# Shaping a nanobody against a bacterial HD-GYP domain-containing protein

The target, an HD-GYP domain-containing protein or possibly one domain of it: MALGDVYDALISRRVYKPPFSHRRAVEIIQEGRGGHFDPQVVDAFIACQEDLRQIALAHANHQDELEALEQTDDRRLTYSR

The starting nanobody: QVQLVESGGGSVQAGGSLRLSCAASGVTSGIFEMGWFRQAPGKQREFVAAIDTGDGDTYYADSVKGRFTITRDNAKNTMYLQMDSLKPEDTAVYYCNADAIGRGGGIADYWGQGTQVTVSS

A model of the two together, with the target as the first chain:
Amino acid sequence: MALGDVYDALISRRVYKPPFSHRRAVEIIQEGRGGHFDPQVVDAFIACQEDLRQIALAHANHQDELEALEQTDDRRLTYSR
Amino acid sequence: QVQLVESGGGSVQAGGSLRLSCAASGVTSGIFEMGWFRQAPGKQREFVAAIDTGDGDTYYADSVKGRFTITRDNAKNTMYLQMDSLKPEDTAVYYCNADAIGRGGGIADYWGQGTQVTVSS
């Protein structure tokens, strides 16, 4: 399973849950390095992360997903009521 | 693969306090967020509070800010919700929730069975 699928899930709107920012999604993936994920696969993901962010921006379907991808310094968008 | 067990629910008078616990067991190393949701009769399940297990940042619904506090004991994989100044409107089934990195990719989303909180006027 490619890290792209995990990344896409993290930056996508889910039932009851806002997306993670790009920065936080990358951090979650890095936290899995050497455990859930092969270190070499994580390192490849890190090297191409900006390309993945640009692809996600081109396909985002919701305003909160766009904001999460554009705000690289934010940890997470505020939960919406 | 992850099991969540809530405890601490019950009945209290308005203005009272309760503390909910959620113990996570199984393969818990991939959990990156935990939280509480609630569902009152006839209503949709709604967000209450969440905690990021990496940095400890907390998030609250506006309706509970200043009254509820979410905390986590990393060593025990247990999350708590301290509920103070309870109102009848807080009456609901409270669900523990956890998100983890899925073994086959994506995100695994786990829910407890819920614990009843009843606040009487």
């Amino acid at each position: 399973m490619a890290l792209g699928d995990v990344y896409d899930a993290l930056i996508s709107r889910r039932v009851y849950k806002p997306p993670f920012s790009h920065r936080r999604a990358v951090e979650i993936i890095q936290e899995g390095r050497g455990g859930h994920f092969d270190p070499q696969v994580v390192d490849a993901f890190i090297a191409c992360q900006e390309d993945l962010r640009q692809i996600a921006l081109a396909h985002a379907n919701h305003q909160d997903e766009l904001e999460a991808l554009e705000q690289t310094d934010d940890r997470r968008l505020t939960y919406s009521r | 693969q992850v099991q969540l067990v809530e405890s601490g629910g019950g009945s209290v008078q308005a203005g009272g306090s309760l503390r909910l616990s959620c113990a996570a067991s199984g393969v818990t190393s991939g959990i990156f967020e935990m939280g509480w949701f609630r569902q009152a009769p006839g209503k949709q399940r709604e967000f209450v509070a969440a905690i990021d297990t990496g940095d400890g940042d907390t998030y609250y619904a506006d309706s509970v800010k200043g009254r509820f506090t979410i905390t986590r004991d990393n060593a025990k994989n247990t999350m708590y919700l301290q509920m103070d100044s309870l109102k009848p409107e807080d009456t609901a089934v409270y669900y523990c929730n956890a998100d983890a990195i899925g073994r086959g990719g994506g995100i695994a989303d786990y829910w407890g069975q819920g614990t009843q909180v009843t606040v009487s006027s």

The site on the target combines hydrophobic helix residues such as L10 and I28, loop aromatics such as Y16, F20, H36, F37 and Y79, and basic side chains including R14, K17, R24 and R76.

All structures and outcomes here come from computation, not measurement. Numbering runs sequentially along each chain, without an antibody scheme, and residues belong to the nanobody unless assigned to the target. Each mutant is built from and compared with the incumbent, the best design so far.

## CDR1 and CDR3 near target H36 and K17

What does S29Q do to a CDR1 position that only grazes target H36?

Prediction: The modelled interface is essentially unchanged, and the starting design stays. Q29 finds no lasting partner, which suggests that its extra reach is of little use here.

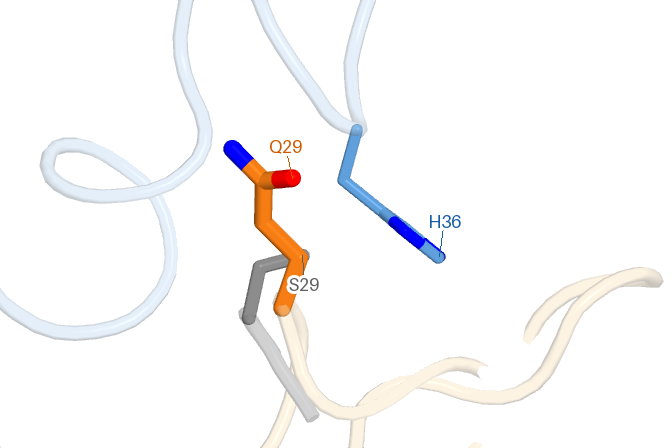
S29Q beside target H36, with the old side chain gray, the new one orange and target residues blue. Each close-up shows one of several predicted models, with close polar atoms joined by dashes; the discussion ignores those that don't recur across predictions.

What if the same serine takes the swap S29D, alongside A100G at a CDR3 position with no stable target contact?

Prediction: The mutant is about level by the score and is not kept. D29 hydrogen-bonds to target H36, while G100 remains unengaged. An added hydrogen bond need not bring a net gain.

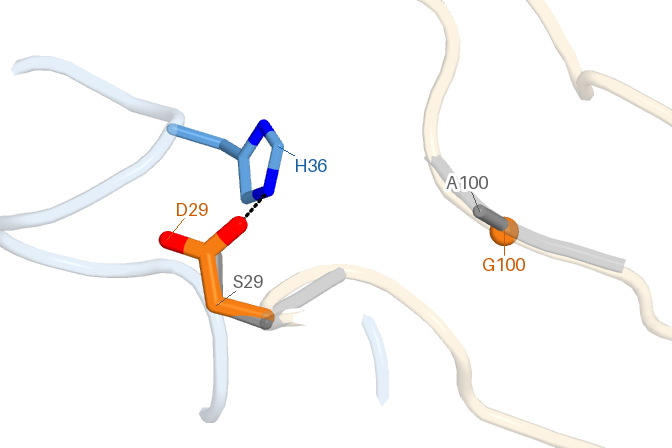
S29D and A100G, shown with target H36.

How does N97S fare, shortening a CDR3 residue that hydrogen-bonds to target K17?

Prediction: It is expected to reduce affinity. The mutant cannot be placed reliably on the target, so its contacts are unknown. Serine may be too short to reach the lysine.

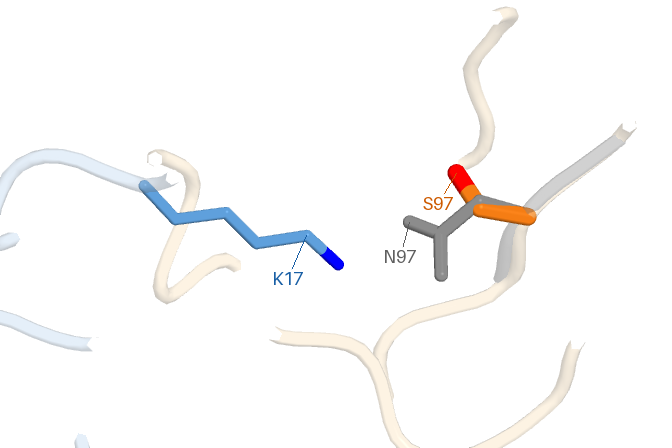
N97S near target K17, with the mutant overlaid on the incumbent's pose.

## Across the CDRs, from target K17 to L77

What follows from G30Y, G54S, Y59A and G105S together? G30 makes a backbone hydrogen bond to target H36, G54 brushes target R24 and E31, Y59 rests against target R76 and Y79, and G105 skims target V6.

Prediction: The modelled interface improves, and this mutant becomes the incumbent. Y30 keeps the backbone bond, lies against target E31 and H36, and hydrogen-bonds to that glutamate. S54 hydrogen-bonds to target E31 and R76, A59 meets target L77, and S105 meets target D5. Target R76 switches its salt bridge from E33 to D52. Replacing glycines may fill gaps while the smaller A59 lets the target loop settle, but no swap is isolated.

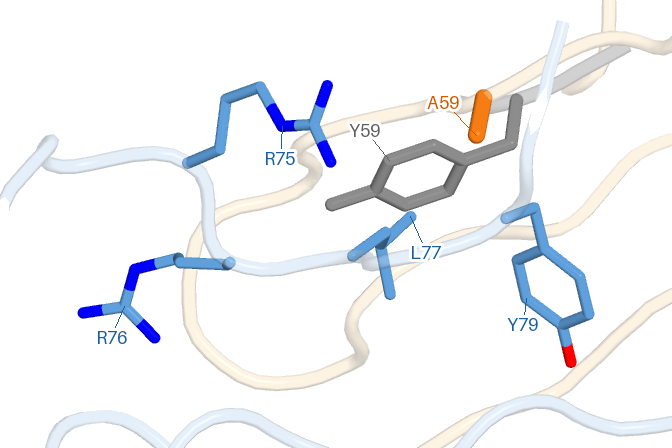
Y59A with target R75, R76, L77 and Y79.

What comes of pairing E33G with I51E? E33 in CDR1 contacts target L77 and Y79, hydrogen-bonding to the tyrosine, while I51 in CDR2 just reaches target L77.

Prediction: The pair is inferior by the score. Neither new residue holds a target contact. Losing the E33 side chain is a plausible cause, although a charge at 51 could also unsettle the nanobody.

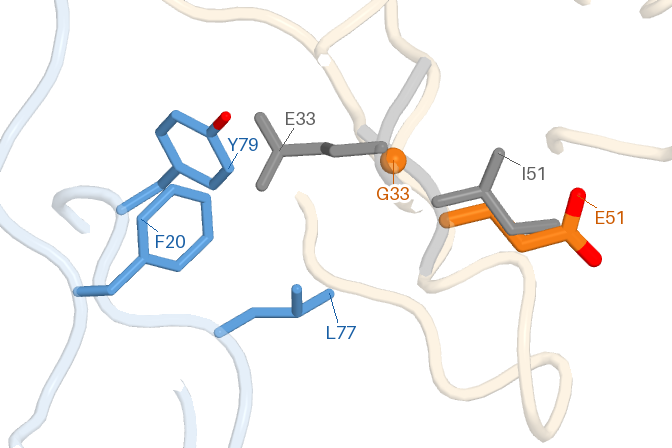
E33G and I51E with target F20, L77 and Y79.

How does S29D do in combination with D109N? S29 lightly touches target H36, and D109 in CDR3 forms a salt bridge with target K17.

Prediction: The combination is predicted to strengthen binding, and both swaps carry forward. D29 and N109 only graze those same partners, but E33 gains a salt bridge to target K17 and I101 gains contact with target I28. With D99 already on that lysine, removing a neighbouring acid may free it to pair with E33. The earlier neutral mutant containing S29D points toward D109N without proving it responsible.

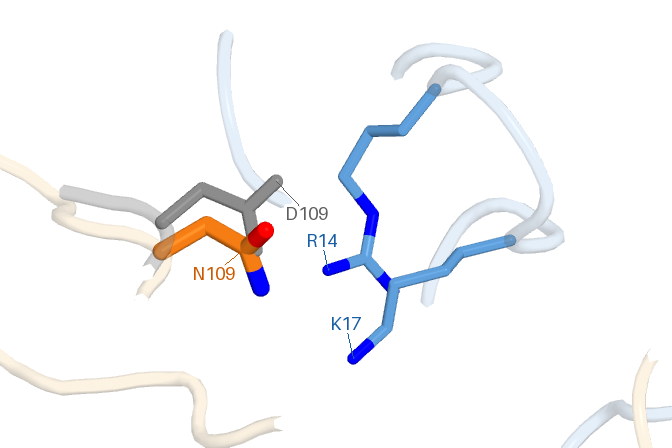
D109N with target R14 and K17.

What is the effect of T28A with D52S? T28 hydrogen-bonds through its backbone to target H36, while D52 in CDR2 forms a salt bridge with target R24 and leans on target R76 and L77.

Prediction: The modelled interface deteriorates. A28 preserves the backbone bond, but S52 makes only glancing contact with target R24 and L77. The lost charge pair seems the likelier cause.

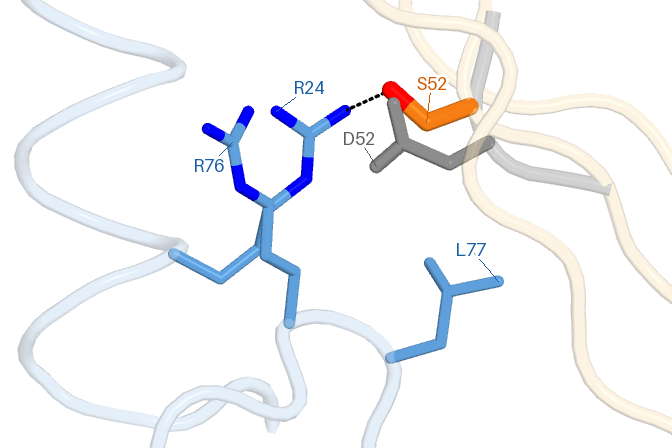
D52S with target R24, R76 and L77.

Does T58V matter, at a CDR2 position on the fringe of target L77?

Prediction: The score hardly moves, and T58 stays. Valine makes the same faint contact, so the threonine hydroxyl probably contributes little to the interface.

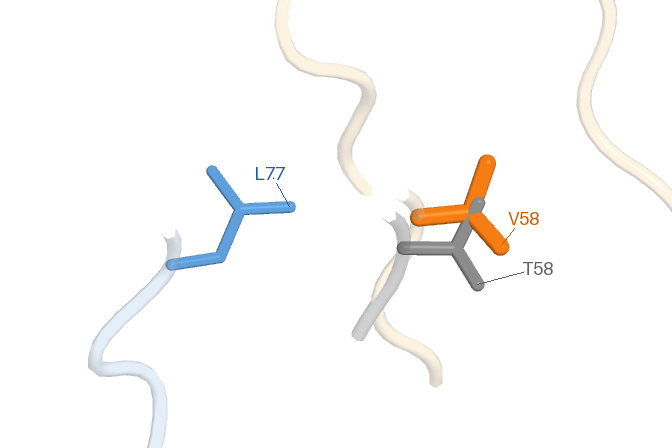
T58V beside target L77.

## The target's hydrophobic patch

What happens with E33N and I101V? E33 pairs with target K17, contacts target F20, L77 and Y79, and hydrogen-bonds to the last. I101 in CDR3 nestles against target I28, H36 and F37, with a backbone hydrogen bond to the histidine.

Prediction: The mutant is far inferior by the score. N33 retains only target F20, and V101 only its side-chain contacts with target H36 and F37. Both positions appear to need reach, and 33 perhaps charge too, though their shares cannot be separated.

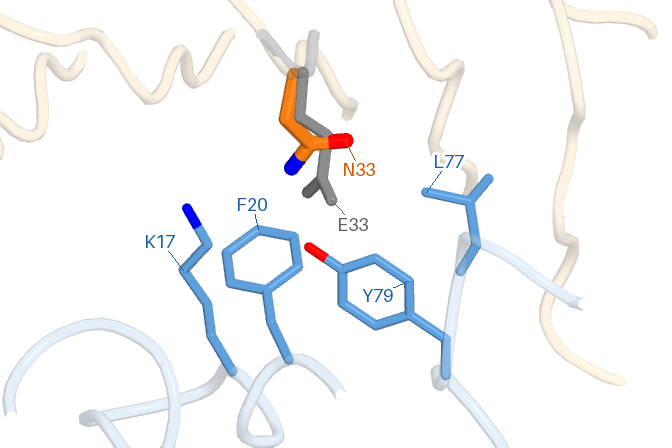
E33N with target K17, F20, L77 and Y79.

Where do F32L, S54E, I101H and I107V lead? F32 sits against target L10, F20 and I28, and S54 hydrogen-bonds to target R76. I101 covers target I28, H36 and F37, and I107 covers target V6 and L10.

Prediction: They are expected to reduce affinity sharply, and no dependable binding geometry emerges. Shrinking two hydrophobic side chains and making a third polar may leave the patch poorly covered, though S54E could contribute too.

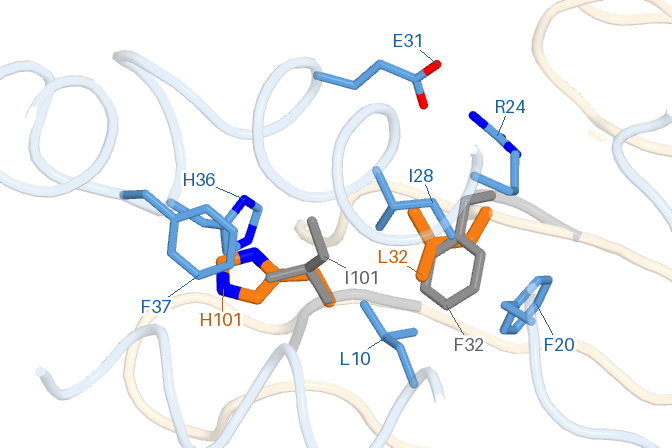
I101H and F32L overlaid on the incumbent's pose, with target L10, F20, R24, I28, E31, H36 and F37.

What about I107V with G102F, when I107 lies on target V6 and L10 and G102 brushes target H36?

Prediction: This pair is predicted to weaken binding. V107 keeps both partners and F102 finds none, while I101 and S105 lose hydrogen bonds to target H36. Glycine may permit a CDR3 shape that phenylalanine disturbs, but a cost from the smaller valine remains possible.

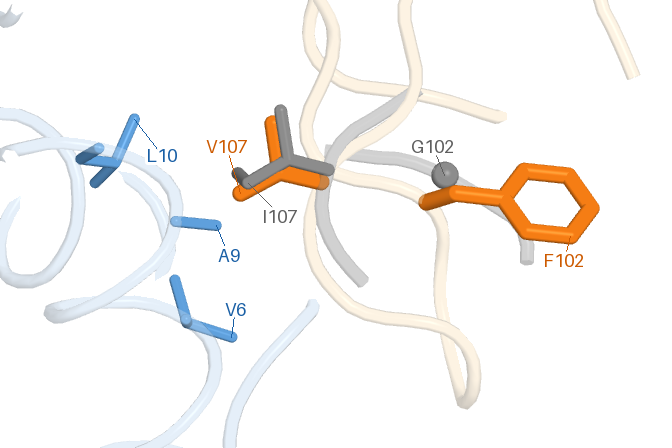
I107V and G102F with target V6, A9 and L10.

## Aspartates facing the target's basic residues

How do D52G and D57Y play out in CDR2? D52 holds the salt bridge to target R24 and presses on target R76 and L77, both of which D57 only skims.

Prediction: The modelled interface deteriorates greatly. Y57 lies against target R76, but G52 scarcely reaches target R24. D55 takes over that salt bridge while coming close to the like charge of target E27, and S54 loses its bond to target R76. As with the D52S mutant, the result suggests that D52 helps organise this loop.

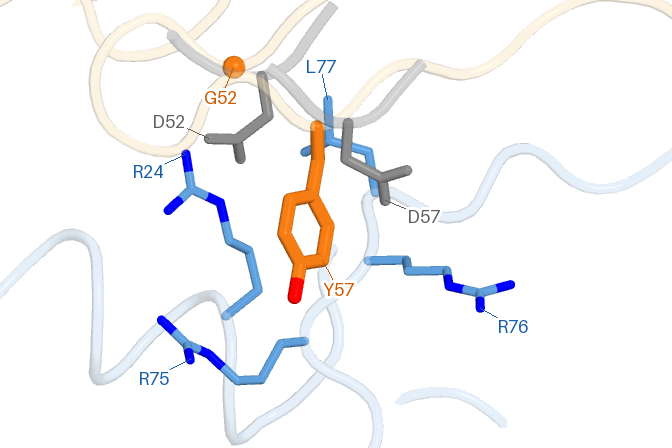
D57Y and D52G with target R24, R75, R76 and L77.

What does D99I do, replacing the CDR3 acid that forms salt bridges with target R14 and K17?

Prediction: This single swap is predicted to weaken binding severely, and the mutant's placement is uncertain. Isoleucine cannot balance either positive charge, which probably explains the loss.

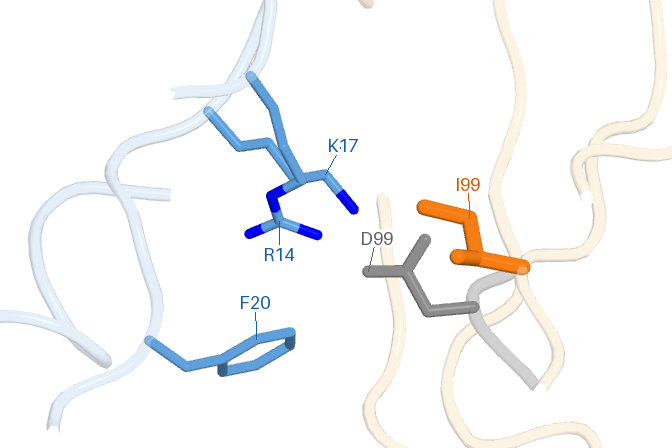
D99I with target R14, K17 and F20.

## CDR1 beside target H36

How does D29H compare, at a position in marginal contact with target H36?

Prediction: It is inferior by the score. H29 touches that histidine just as faintly, so its own contacts do not explain the result. The effect may be indirect, since I101 and S105 lose their hydrogen bonds to target H36 as Y30 comes to rest against it.

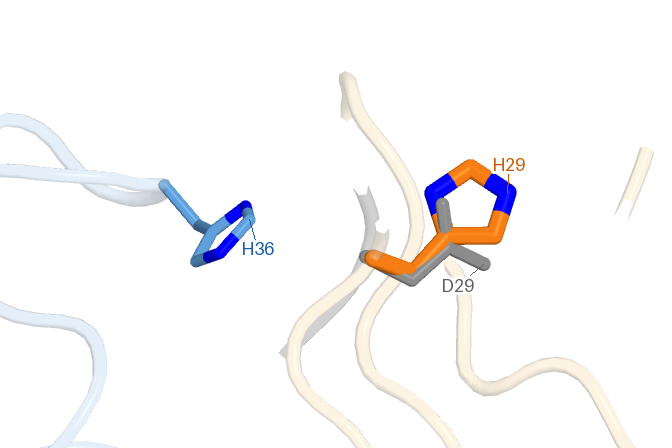
D29H beside target H36.

And T28F next door, where threonine engages target H36 through a backbone hydrogen bond?

Prediction: The swap is expected to enhance affinity and joins the incumbent. F28 keeps the bond and also lies against the histidine. The broad aromatic side chain likely supplies contact surface that threonine lacks.

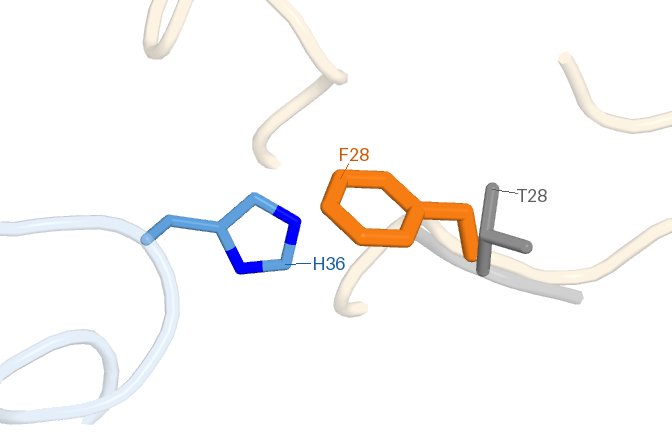
T28F beside target H36.

## Around target K17, F20 and R76

What results from N109E, placing an acid where asparagine only grazes target K17?

Prediction: The modelled interface deteriorates. E109 contacts the lysine and forms a salt bridge with it, while E33 loses its own. This mirrors the D109N mutant and suggests that an acid at 109 competes with a more useful pairing.

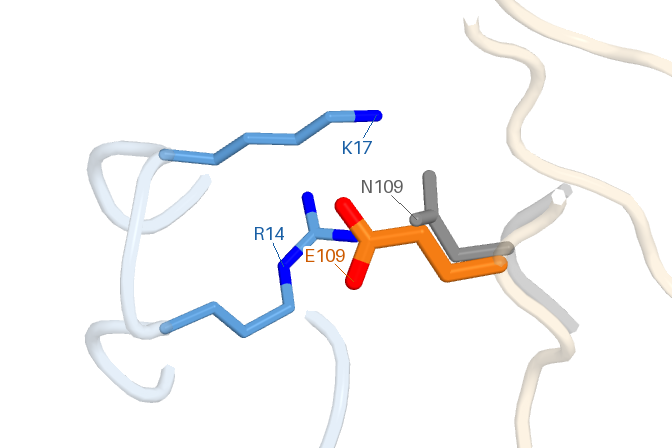
N109E with target R14 and K17.

How do F32L, I51R, T58D and N109T fare together? F32 spans target L10, F20 and I28, whereas I51 and T58 merely brush target L77, and N109 target K17.

Prediction: The mutant is far inferior by the score. L32 retains only target I28, the other new residues have no stable partners, and F28 loses its backbone bond to target H36. Losing the F32 ring is a reasonable suspect, but F32L is never tested alone.

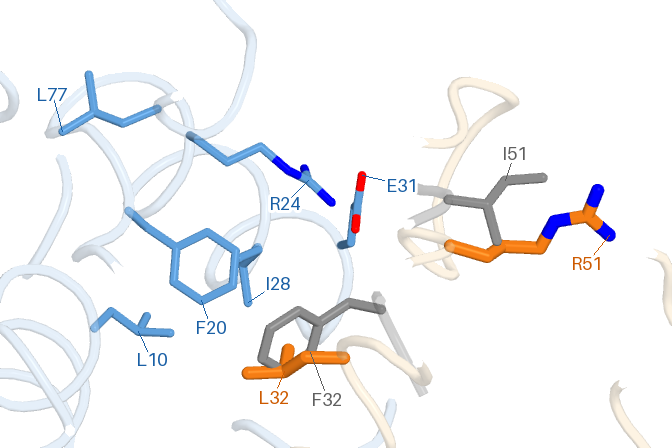
F32L and I51R with target L10, F20, R24, I28, E31 and L77.

What of F28T, E33R, S54G and G102P? F28 bonds to and rests on target H36, which G102 skims. E33 engages target K17, F20, L77 and Y79, and S54 hydrogen-bonds to target R76.

Prediction: The set is expected to reduce affinity greatly, and the modelled complex is too uncertain to read. Arginine at 33 could repel target K17, and proline could distort CDR3, but the blame cannot be divided among the four swaps.

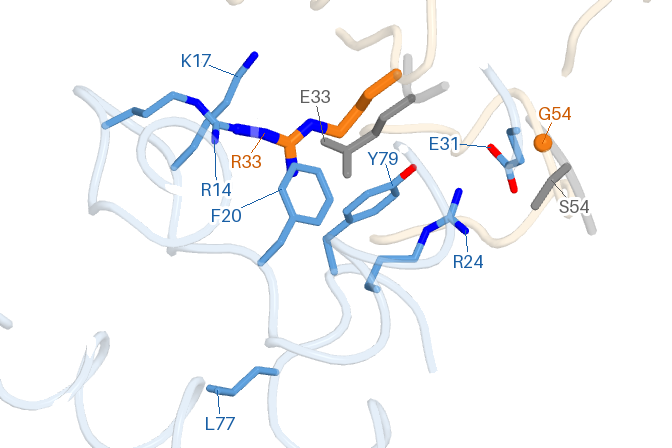
E33R and S54G overlaid on the incumbent's pose, with target R14, K17, F20, R24, E31, L77 and Y79.

What does D57Q change, at a CDR2 position in slight contact with target R76 and L77?

Prediction: The mutant is superior by the score and becomes the incumbent. Q57 hydrogen-bonds to the backbone of target D74 and R76 and lies along that arginine, while S54 gains a bond to target E31. Glutamine is longer than aspartate and can donate as well as accept hydrogen bonds, which probably suits this stretch of backbone.

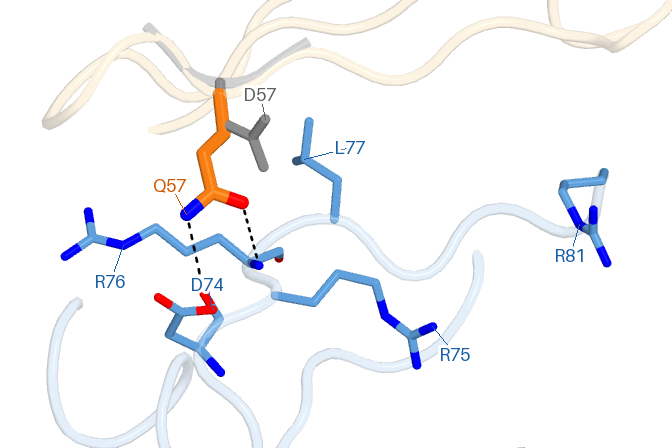
D57Q with target D74, R75, R76, L77 and R81.

## The whole interface

The best design carries T28F, S29D, G30Y, G54S, D57Q, Y59A, G105S and D109N. It is far superior to the start by the score, and its interface is predicted with confidence.

Its sequence: QVQLVESGGGSVQAGGSLRLSCAASGVFDYIFEMGWFRQAPGKQREFVAAIDTSDGQTAYADSVKGRFTITRDNAKNTMYLQMDSLKPEDTAVYYCNADAIGRGSGIANYWGQGTQVTVSS

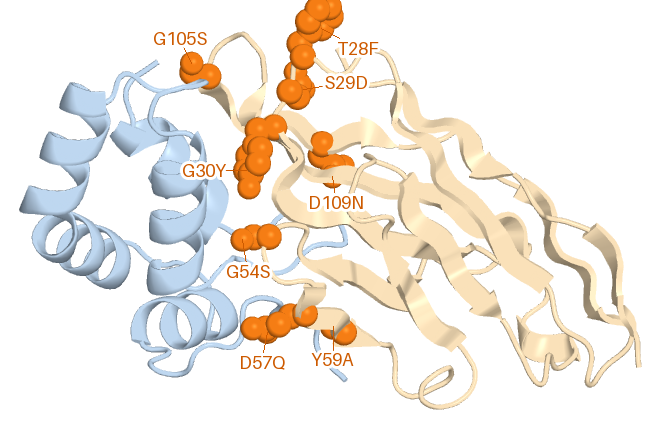
The final complex, with the target pale blue, the nanobody pale orange and side chains that differ from the start as orange spheres.

The predictions favor large hydrophobic side chains, F32, I101 and I107, over the patch formed by target V6, A9, L10, F20, I28, H36 and F37, although this evidence comes from combined swaps. Nearby they favor aromatic F28 beside target H36, and Y30, gained as part of a group, against target E31. Untested framework residues, including the nanobody's F37, F47 and W111, cover target Y16 and Y79.

They also favor precisely placed acids: D99 for target R14 and K17 and, on less direct evidence, E33 for target K17 and D52 for target R24 and R76. Neutral polar residues suit the positions around them, with N97 bonding to target K17, S54 to target E31 and R76, and Q57 to the target backbone.

The changes to avoid, by these predictions, are removing or reversing those charges, shortening N97, trimming the hydrophobic cluster, placing histidine at 29 and possibly replacing G102. An acid at 109 is also disfavored: even on this basic surface, a new salt bridge can displace one that appears to be worth more.